# Mutations in a minibinder against a BrnT family toxin

The target is a BrnT family toxin from Verrucomicrobiales.

Target sequence: MEFDWLDASFDLSNITPKEIEESFEDPFAVRLLPDGEYAENNTRFFCLGRSVSNRSIFSLFWTDGKLYRVIVSREMTEEEQGLYERLKAQAV

Starting binder sequence: SKEENWAAFLRVMEKQQREGKSIREAIRELVEETGDPVFRYLLERLEGYPSPFDFAVALFEEAQQ

The predicted pose of the binder on its target:
């Protein structure tokens, strides 16, 4: 997984590129595709994941399968955190 | 509110993930199950977008404003 941070359009002073990348490598990370049959040609996705320090991060990102470009990341809202936890629990 | 719309859509995506349903089917079921008018609103808005994912991104971006 290779990230492109060169032209990042959002503030990275709070949540760092390293923390965001860690959240994509979370073994319980949730990648959201609204509809599988509409995923064809889709290049943007959501990711819910936790950093190594357990920071809960919600990201909108673009990928072509090789390169990843994060469009925006922020801490998960309470609702997003709940979704992550419920889906993680279901995977047991 | 735009935050409420996004939070409601997260519940739609959760149902899709858990049950393997389309976004449209998930919203319809949430309309019936909850009676919350937000889901009927989402169902109506969905039809104005080229795909459910374009709709999802729009709702997300609206909630960031």
């Amino acid at each position: 997984m290779e990230f492109d941070w060169l032209d990042a359009s959002f503030d990275l002073s709070n949540i760092t590129p390293k923390e965001i990348e860690e959240s994509f490598e979370d073994p319980f990370a949730v990648r959201l595709l609204p509809d599988g049959e509409y995923a064809e040609n889709n290049t943007r996705f959501f990711c819910l994941g936790r950093s190594v320090s357990n920071r809960s991060i919600f990201s909108l990102f673009w990928t072509d399968g090789k390169l990843y470009r994060v469009i925006v990341s922020r801490e998960m809202t309470e609702e997003e955190q709940g979704l992550y936890e419920r889906l993680k629990a279901q995977a047991v | 509110s735009k935050e409420e719309n996004w939070a409601a859509f997260l519940r739609v995506m959760e149902k899709q993930q858990r049950e393997g349903k389309s976004i449209r089917e998930a919203i319809r079921e949430l309309v019936e199950e909850t009676g919350d008018p937000v889901f009927r609103y989402l169902l109506e808005r969905l039809e104005g977008y080229p795909s459910p994912f374009d709709f999802a991104v729009a709702l997300f971006e609206e909630a960031q404003q």

All structures and binding effects described here are computational predictions, not measurements.

1. The starting binder serves as the first reference and receives Leu10Ser + Phe53Ile + Ala56Leu + Val57Ile. In helix 1, Leu10 lies against target Glu79, Glu80 and Leu83. In helix 4, Phe53 contacts target Pro34, Asn42, Arg44 and Phe46, Ala56 meets Pro34 and Phe46, and Val57 meets Leu60. Upon these mutations, the complex is predicted to form far less readily. No reliable bound arrangement emerges. Lost nonpolar surface at 10 and crowding at 56 are plausible causes, though neither is isolated.

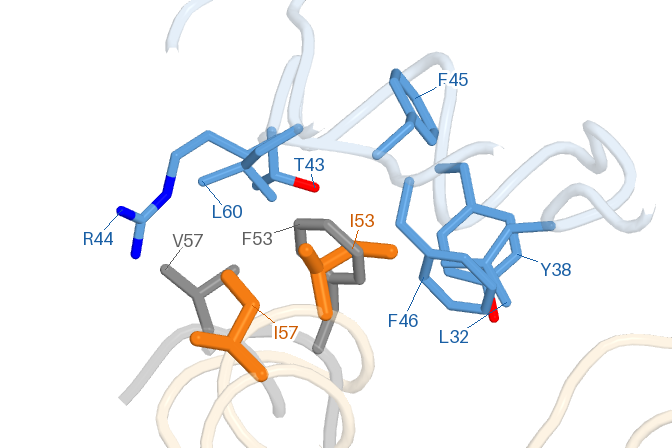
Phe53Ile and Val57Ile near target Arg44, Phe46 and Leu60, with old side chains gray, new ones orange and target residues blue. In every panel, a dashed line is a polar contact in that particular model; the discussion ignores those that don't recur across predictions.

2. Ala7Lys + Gln17Lys + Ile27Leu + Phe53Tyr spans three helices. Ala7 touches target Glu79, Gln17 touches target Leu32 and Leu87, Ile27 in helix 2 has no steady partner, and Phe53 sits by target Pro34 and Phe46. Predicted affinity is improved, and this variant becomes the reference. Lys7 stays beside Glu79, while Lys17 adds a hydrogen bond to the target Arg31 backbone. Tyr53 contacts target Leu33, Pro34 and Thr43 and bonds to the Glu37 backbone. These bonds may outweigh the one lost between binder Gln16 and target Leu33.

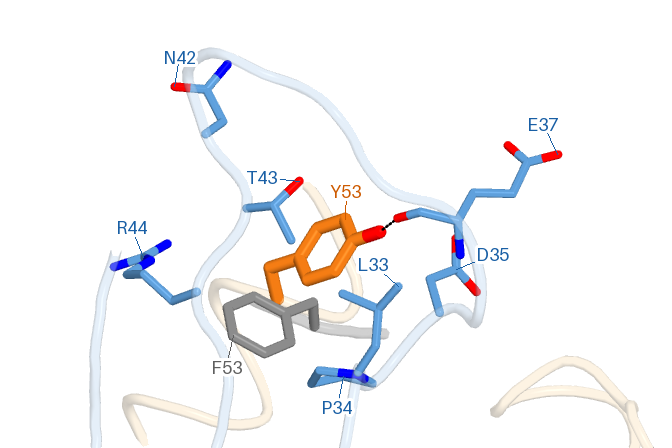
Phe53Tyr with target Leu33, Pro34, Glu37 and Thr43.

3. Glu14Arg + Gln16Arg alters helix 1, where Glu14 rests against target Leu83 and forms a salt bridge with Arg86. Gln16 only grazes the target loop from Leu33 to Gly36. After these mutations, the binder is expected to show a large loss in affinity relative to the reference. The complex cannot be modelled with confidence. Arg14 would replace attraction to target Arg86 with repulsion, although Arg16 may also contribute.

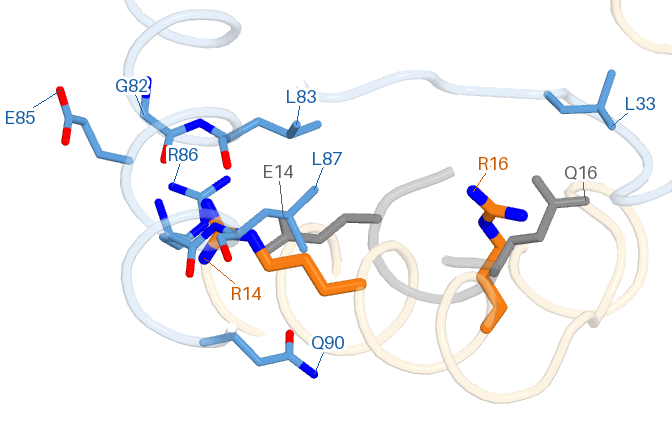
Glu14Arg and Gln16Arg laid onto the reference pose, with target Leu33, Leu83 and Arg86.

4. Glu14Gln + Val57Ala neutralizes the partner of target Arg86 and shortens the valine that now contacts target Arg44. Put simply, the pair is predicted to make the binder stick much less tightly. Gln14 still touches target Leu83 and Arg86, but a hydrogen bond replaces the salt bridge. Ala57 remains against Arg44. The charge at 14 may matter beyond shape alone, though reduced nonpolar bulk at 57 could also explain the loss.

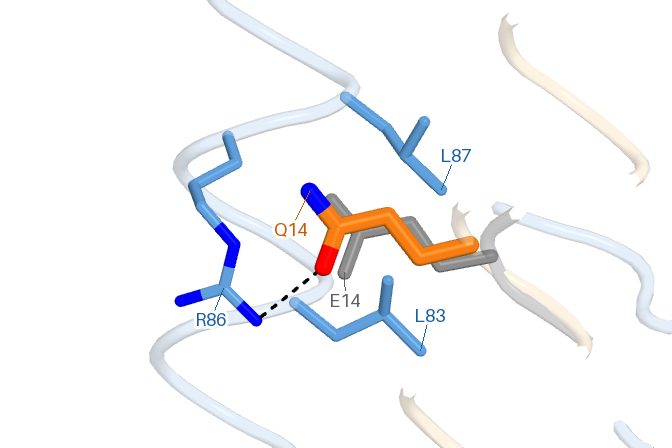
Glu14Gln with target Leu83, Arg86 and Leu87.

5. Met13Gln + Pro52Ile replaces a helix 1 methionine lying against target Leu32 and Phe46 and a helix 4 proline touching target Asp35. With these mutations, affinity will probably decrease sharply. The prediction yields no trustworthy placement of the binder. A polar amide is likely a poor match for leucine and phenylalanine, and removing the proline may also disturb the local backbone.

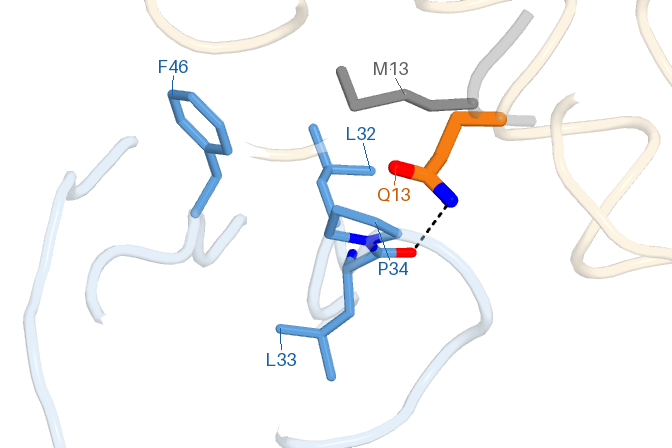
Met13Gln with target Leu32, Leu33, Pro34 and Phe46.

6. Tyr53Asp + Val57Ile changes successive turns of helix 4. Tyr53 contacts target Leu33, Pro34 and Thr43 and bonds to the Glu37 backbone, while Val57 touches target Arg44. On this prediction, binding would be stronger, and the variant takes over as the reference. Asp53 lies against target Pro34 and Asn42, and Ile57 reaches target Leu60 as well as Arg44. Binder Gln16 and Ile23 both engage target Asp35. Fuller packing at 57 may help, and its presence in variant 1 suggests that the other mutations drove that loss.

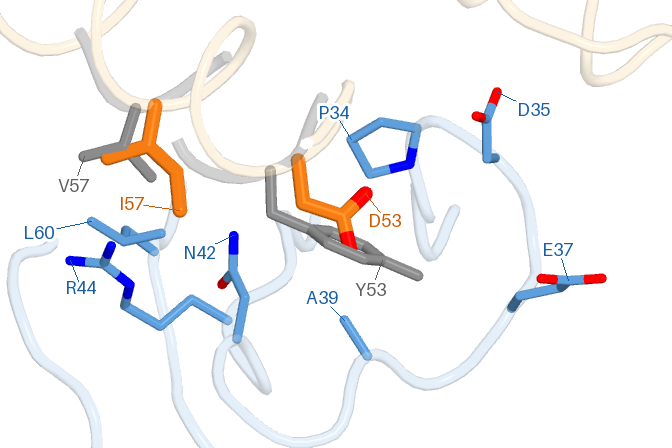
Tyr53Asp and Val57Ile with target Pro34, Asn42, Arg44 and Leu60.

7. Ser22Lys + Ile57Asp mutates a loop serine that brushes target Asp35 and the isoleucine resting on target Arg44 and Leu60. Upon these changes, the modelled complex forms much less readily. No dependable binding geometry is found. Although both new charges appear to complement nearby target residues, an aspartate beside Leu60 would probably shed water at a high cost. The effect of Lys22 cannot be separated.

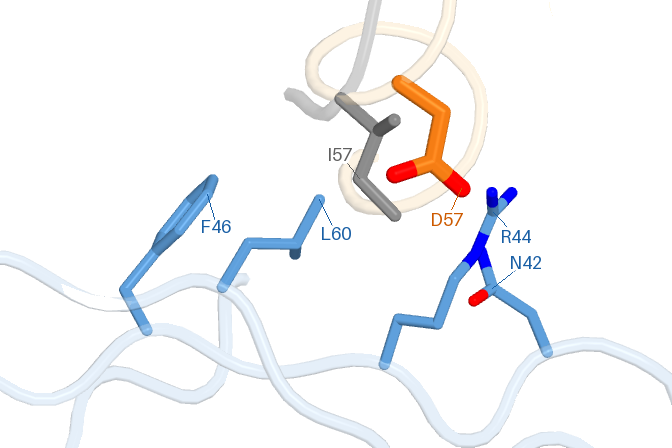
Ile57Asp laid onto the reference pose, with target Arg44, Phe46 and Leu60.

8. Lys7His + Ala56Val replaces the lysine beside target Glu79 and the alanine against target Pro34 and Phe46. Computed affinity is compromised. Both new residues keep the same partners, so the contacts do not explain the decline. Histidine is mostly uncharged and may suit Glu79 less well, while the branched valine may fit poorly in a tight helical position.

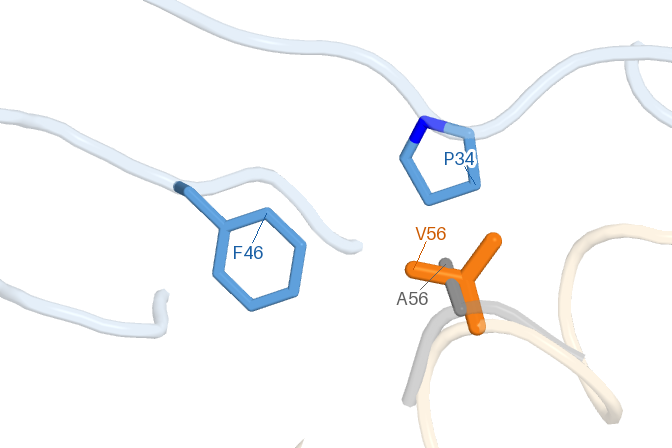
Ala56Val with target Pro34 and Phe46.

9. Lys15Arg + Lys17Gln + Asp53Tyr + Ile57Val restores three earlier residues and alters Lys15, which has no stable target contact. Lys17 bonds to the target Arg31 backbone, Asp53 touches target Pro34 and Asn42, and Ile57 touches target Arg44 and Leu60. After these mutations, the binder is predicted to lose affinity relative to the reference. Gln17 lacks the backbone bond, Val57 misses Leu60, and binder Gln16 releases target Asp35. These losses apparently outweigh broader loop contact by Tyr53 and a salt bridge from binder Glu61 to target Arg44.

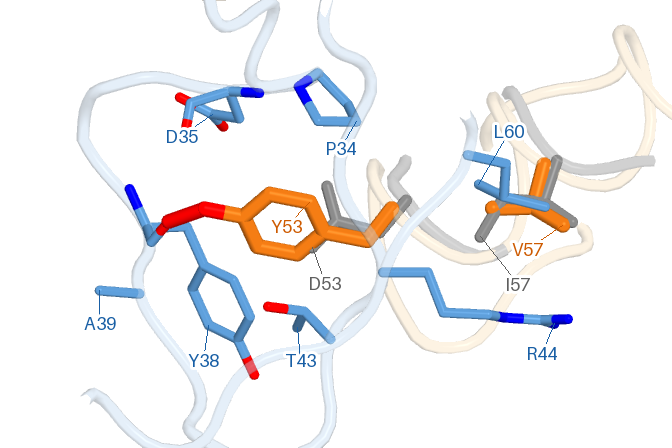
Asp53Tyr and Ile57Val with target Pro34, Asp35, Tyr38, Arg44 and Leu60.

10. Glu3Arg + Asn5Pro affects the start of helix 1, where neither original residue consistently touches the target. The pair is predicted to make the binder stick more tightly, and it enters the reference. Arg3 only skims target Glu79 and Pro5 finds no partner, so direct contacts explain little. Removing a negative charge near Glu79 may help, as may a proline that stiffens the beginning of the helix.

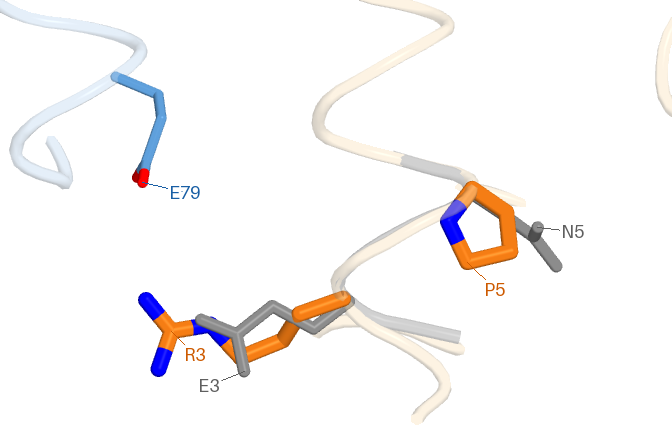
Glu3Arg and Asn5Pro with target Glu79.

11. Lys17Val + Asp53Ala removes two charges. Lys17 touches target Leu87 and bonds to the Arg31 backbone, and Asp53 touches target Pro34. With these mutations, affinity will probably stay about the same, and the reference is retained. Val17 keeps Leu87 but loses the hydrogen bond, while Ala53 hardly reaches Pro34. Unless the effects cancel, neither that bond nor the aspartate is essential.

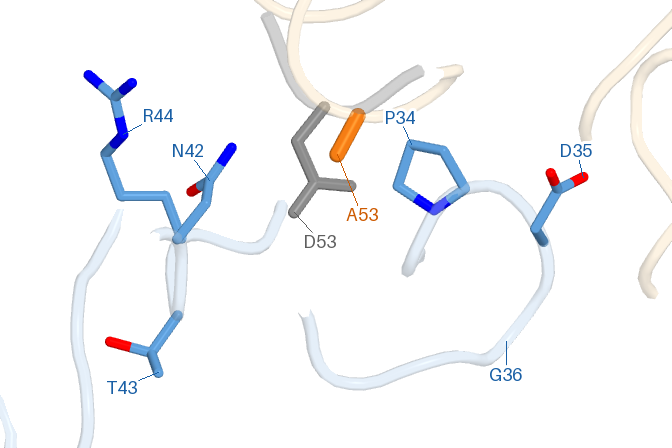
Asp53Ala with target Pro34, Asp35 and Arg44.

12. Ile57Trp + Gln64Ile changes two helix 4 residues: Ile57 lies against target Arg44 and Leu60, and Gln64 hydrogen-bonds to target Arg74. On this prediction, binding would be far weaker. Trp57 extends to target Ile71, but Ile64 has no lasting contact. Binder Arg18 loses its bond to target Gln90, and binder Ile23 leaves target Asp35. The large ring may displace the binder, compounding the lost bond to Arg74.

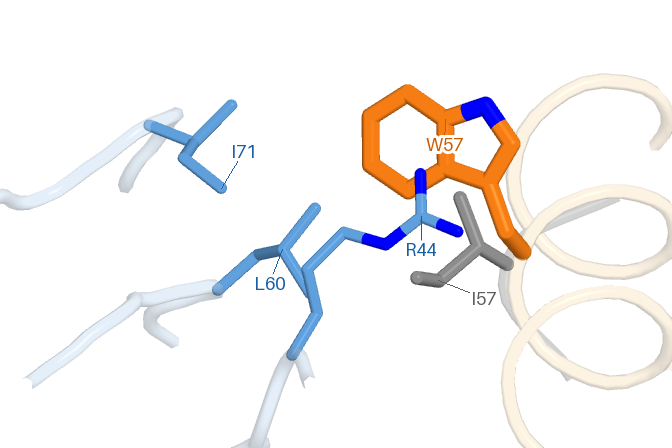
Ile57Trp with target Arg44, Leu60 and Ile71.

13. Pro5Asp + Gln16Arg + Asp53Glu + Ile57Val involves helices 1 and 4. Pro5 has no target partner, and Gln16 bonds to target Asp35 and the Leu33 backbone. Asp53 touches target Pro34, and Ile57 touches target Arg44 and Leu60. Upon these mutations, the complex is expected to form far less readily. Glu53 gains a salt bridge and a backbone bond with Arg44, and Arg16 retains Leu33. However, Val57 loses Leu60, and binder residues 16 and 23 both lose Asp35. These losses may dominate, but no single mutation can be blamed.

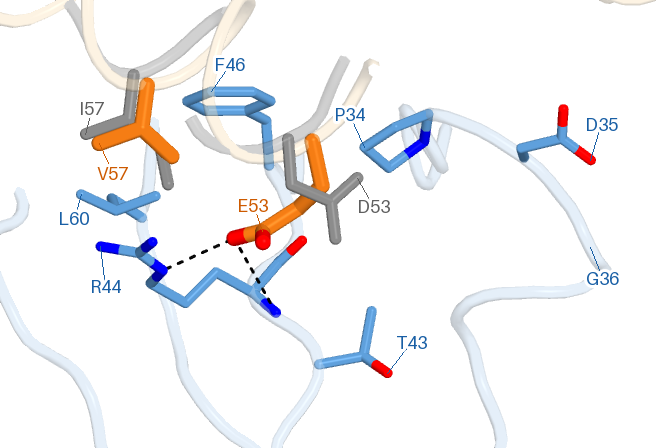
Asp53Glu and Ile57Val with target Pro34, Arg44 and Leu60.

14. Lys17Glu + Ala56Tyr reverses the charge of the residue bonded to the target Arg31 backbone and enlarges the alanine facing target Pro34 and Phe46. Predicted affinity is severely compromised. Glu17 touches target Leu32 and Leu87 without the backbone bond. Tyr56 keeps the alanine's partners and bonds to the target Arg44 backbone, while binder Asp53 shifts from Pro34 to Arg44. Since variant 11 tolerates losing the Arg31 bond, crowding at 56 or the negative charge at 17 is the likelier cause.

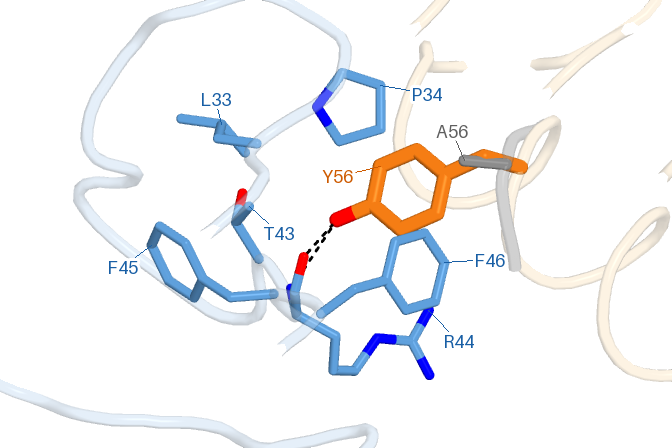
Ala56Tyr with target Pro34, Arg44 and Phe46.

15. Ser22Leu + Phe60Asp replaces the loop serine at the edge of target Asp35 and the helix 4 phenylalanine seated on target Phe46, Phe58, Leu60 and Val72. After these mutations, the binder is predicted to show a large loss in affinity. Its position on the target becomes uncertain. The likeliest reason is that a small, charged side chain replaces an aromatic ring on a hydrophobic strand surface, although Leu22 is not tested alone.

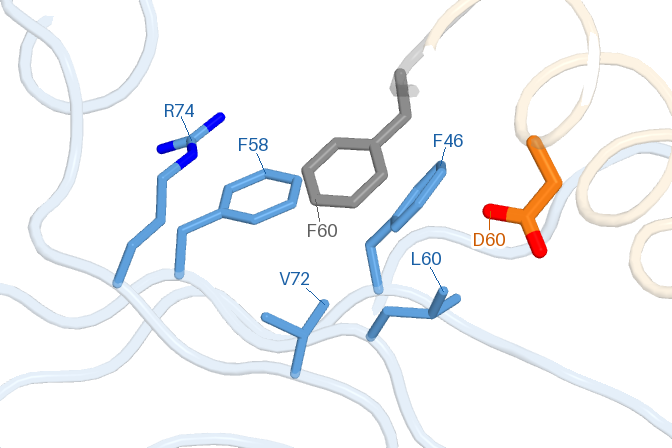
Phe60Asp laid onto the reference pose, with target Phe46, Phe58, Leu60 and Val72.

16. Arg3Ser + Gln16Val removes an arginine that grazes target Glu79 and a glutamine bonded to target Asp35 and the Leu33 backbone. The modelled binder sticks about as tightly as before, so the reference stands. Neither new residue keeps a steady contact. Binder Met13 also loses target Phe46, and binder Pro52 loses target Asp35. The hydrogen bonds of Gln16 appear dispensable, perhaps because water can satisfy the same groups.

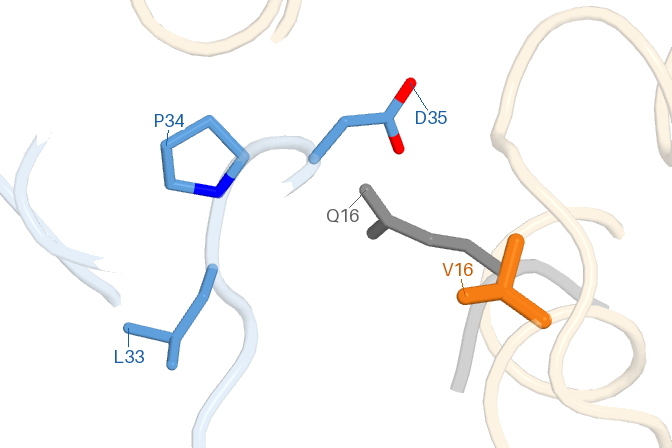
Gln16Val with target Leu33, Pro34 and Asp35.

17. Arg3Leu + Glu14Met + Arg18Leu + Phe60Ala introduces nonpolar residues throughout. Arg3 skims target Glu79, Glu14 pairs with target Arg86, and Arg18 bonds to target Gln90 while lying near the like-charged Arg86. Phe60 covers target Phe46, Phe58, Leu60 and Val72. With these mutations, affinity will probably fall steeply. Met14 and Leu18 both contact Arg86, but the salt bridge is gone. Ala60 scarcely reaches Phe58, and binder Trp6 and Met13 lose target Phe58 and Leu32, respectively. The added nonpolar contacts seemingly cannot replace the ring and the charge pair.

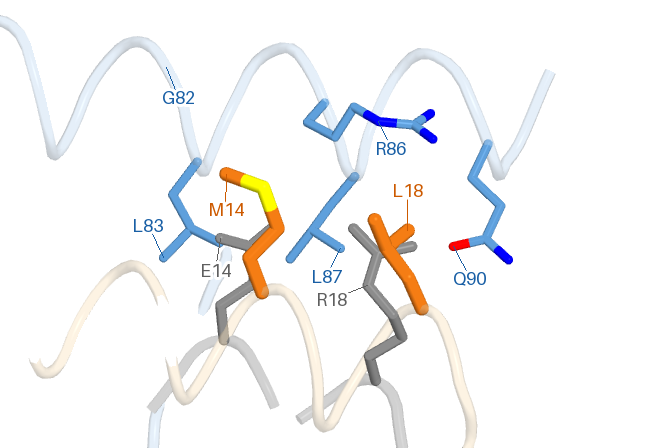
Arg18Leu and Glu14Met with target Leu83, Arg86, Leu87 and Gln90.

18. Gln16Ala + Ser22Gln changes the glutamine bonded to target Asp35 and the Leu33 backbone, and the serine that lightly touches Asp35. On this prediction, binding would be stronger, and both mutations are kept. Ala16 has no steady partner, and Gln22 only brushes Asp35. Binder Glu14 gains target Leu87 and binder Glu61 forms a salt bridge with target Arg44, while the binder's Arg18 bond to target Gln90 and Ile57 contact with target Leu60 disappear. The benefit is probably indirect: alanine favors helices and may let the target loop settle differently.

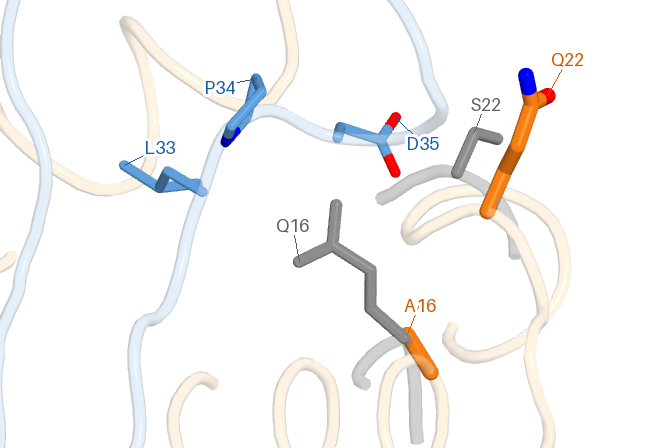
Gln16Ala and Ser22Gln with target Leu33, Pro34 and Asp35.

Variant 18 is the best design overall, with a confidently modelled interface and much stronger predicted binding than the starting binder. It carries Glu3Arg + Asn5Pro + Ala7Lys + Gln16Ala + Gln17Lys + Ser22Gln + Ile27Leu + Phe53Asp + Val57Ile.

Final binder sequence: SKREPWKAFLRVMEKAKREGKQIREALRELVEETGDPVFRYLLERLEGYPSPDDFAIALFEEAQQ

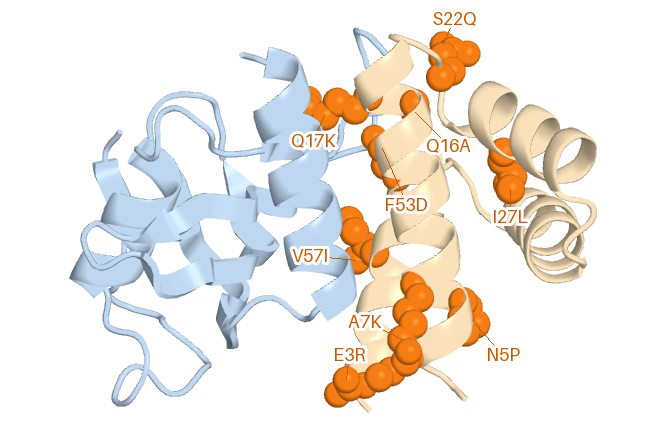
The final complex, with the target pale blue, the binder pale orange and side chains that differ from the start as orange spheres.

Because every variant combines mutations, the preferences at individual positions remain inferences. The predictions favor a hydrophobic core on binder helices 1 and 4. Aromatic Trp6 and Phe60 cover target Phe46 and Phe58, with Phe60 extending to target Leu60 and Val72. Binder Leu10 meets target Leu83, and binder Met13 meets target Leu32 and Phe46. Position 57 does best with a medium-sized aliphatic residue such as isoleucine, and position 56 with alanine, since every enlargement there accompanies a predicted loss.

Around this core, the predictions favor complementary polar groups: binder Glu14 with target Arg86, binder Lys7 with target Glu79, binder Glu61 with target Arg44, and binder Gln64 with target Arg74. Glu14 has the most support, as all variants replacing it fare far worse. Binder positions 3, 17 and 53 are more permissive, and position 16 accepts small residues that give up its hydrogen bonds. The changes to avoid are polar or smaller residues at 10, 13 and 60, added bulk at 56, charge or a large ring at 57, loss of the acid at 14, and possibly arginine at 16 or glutamate at 17.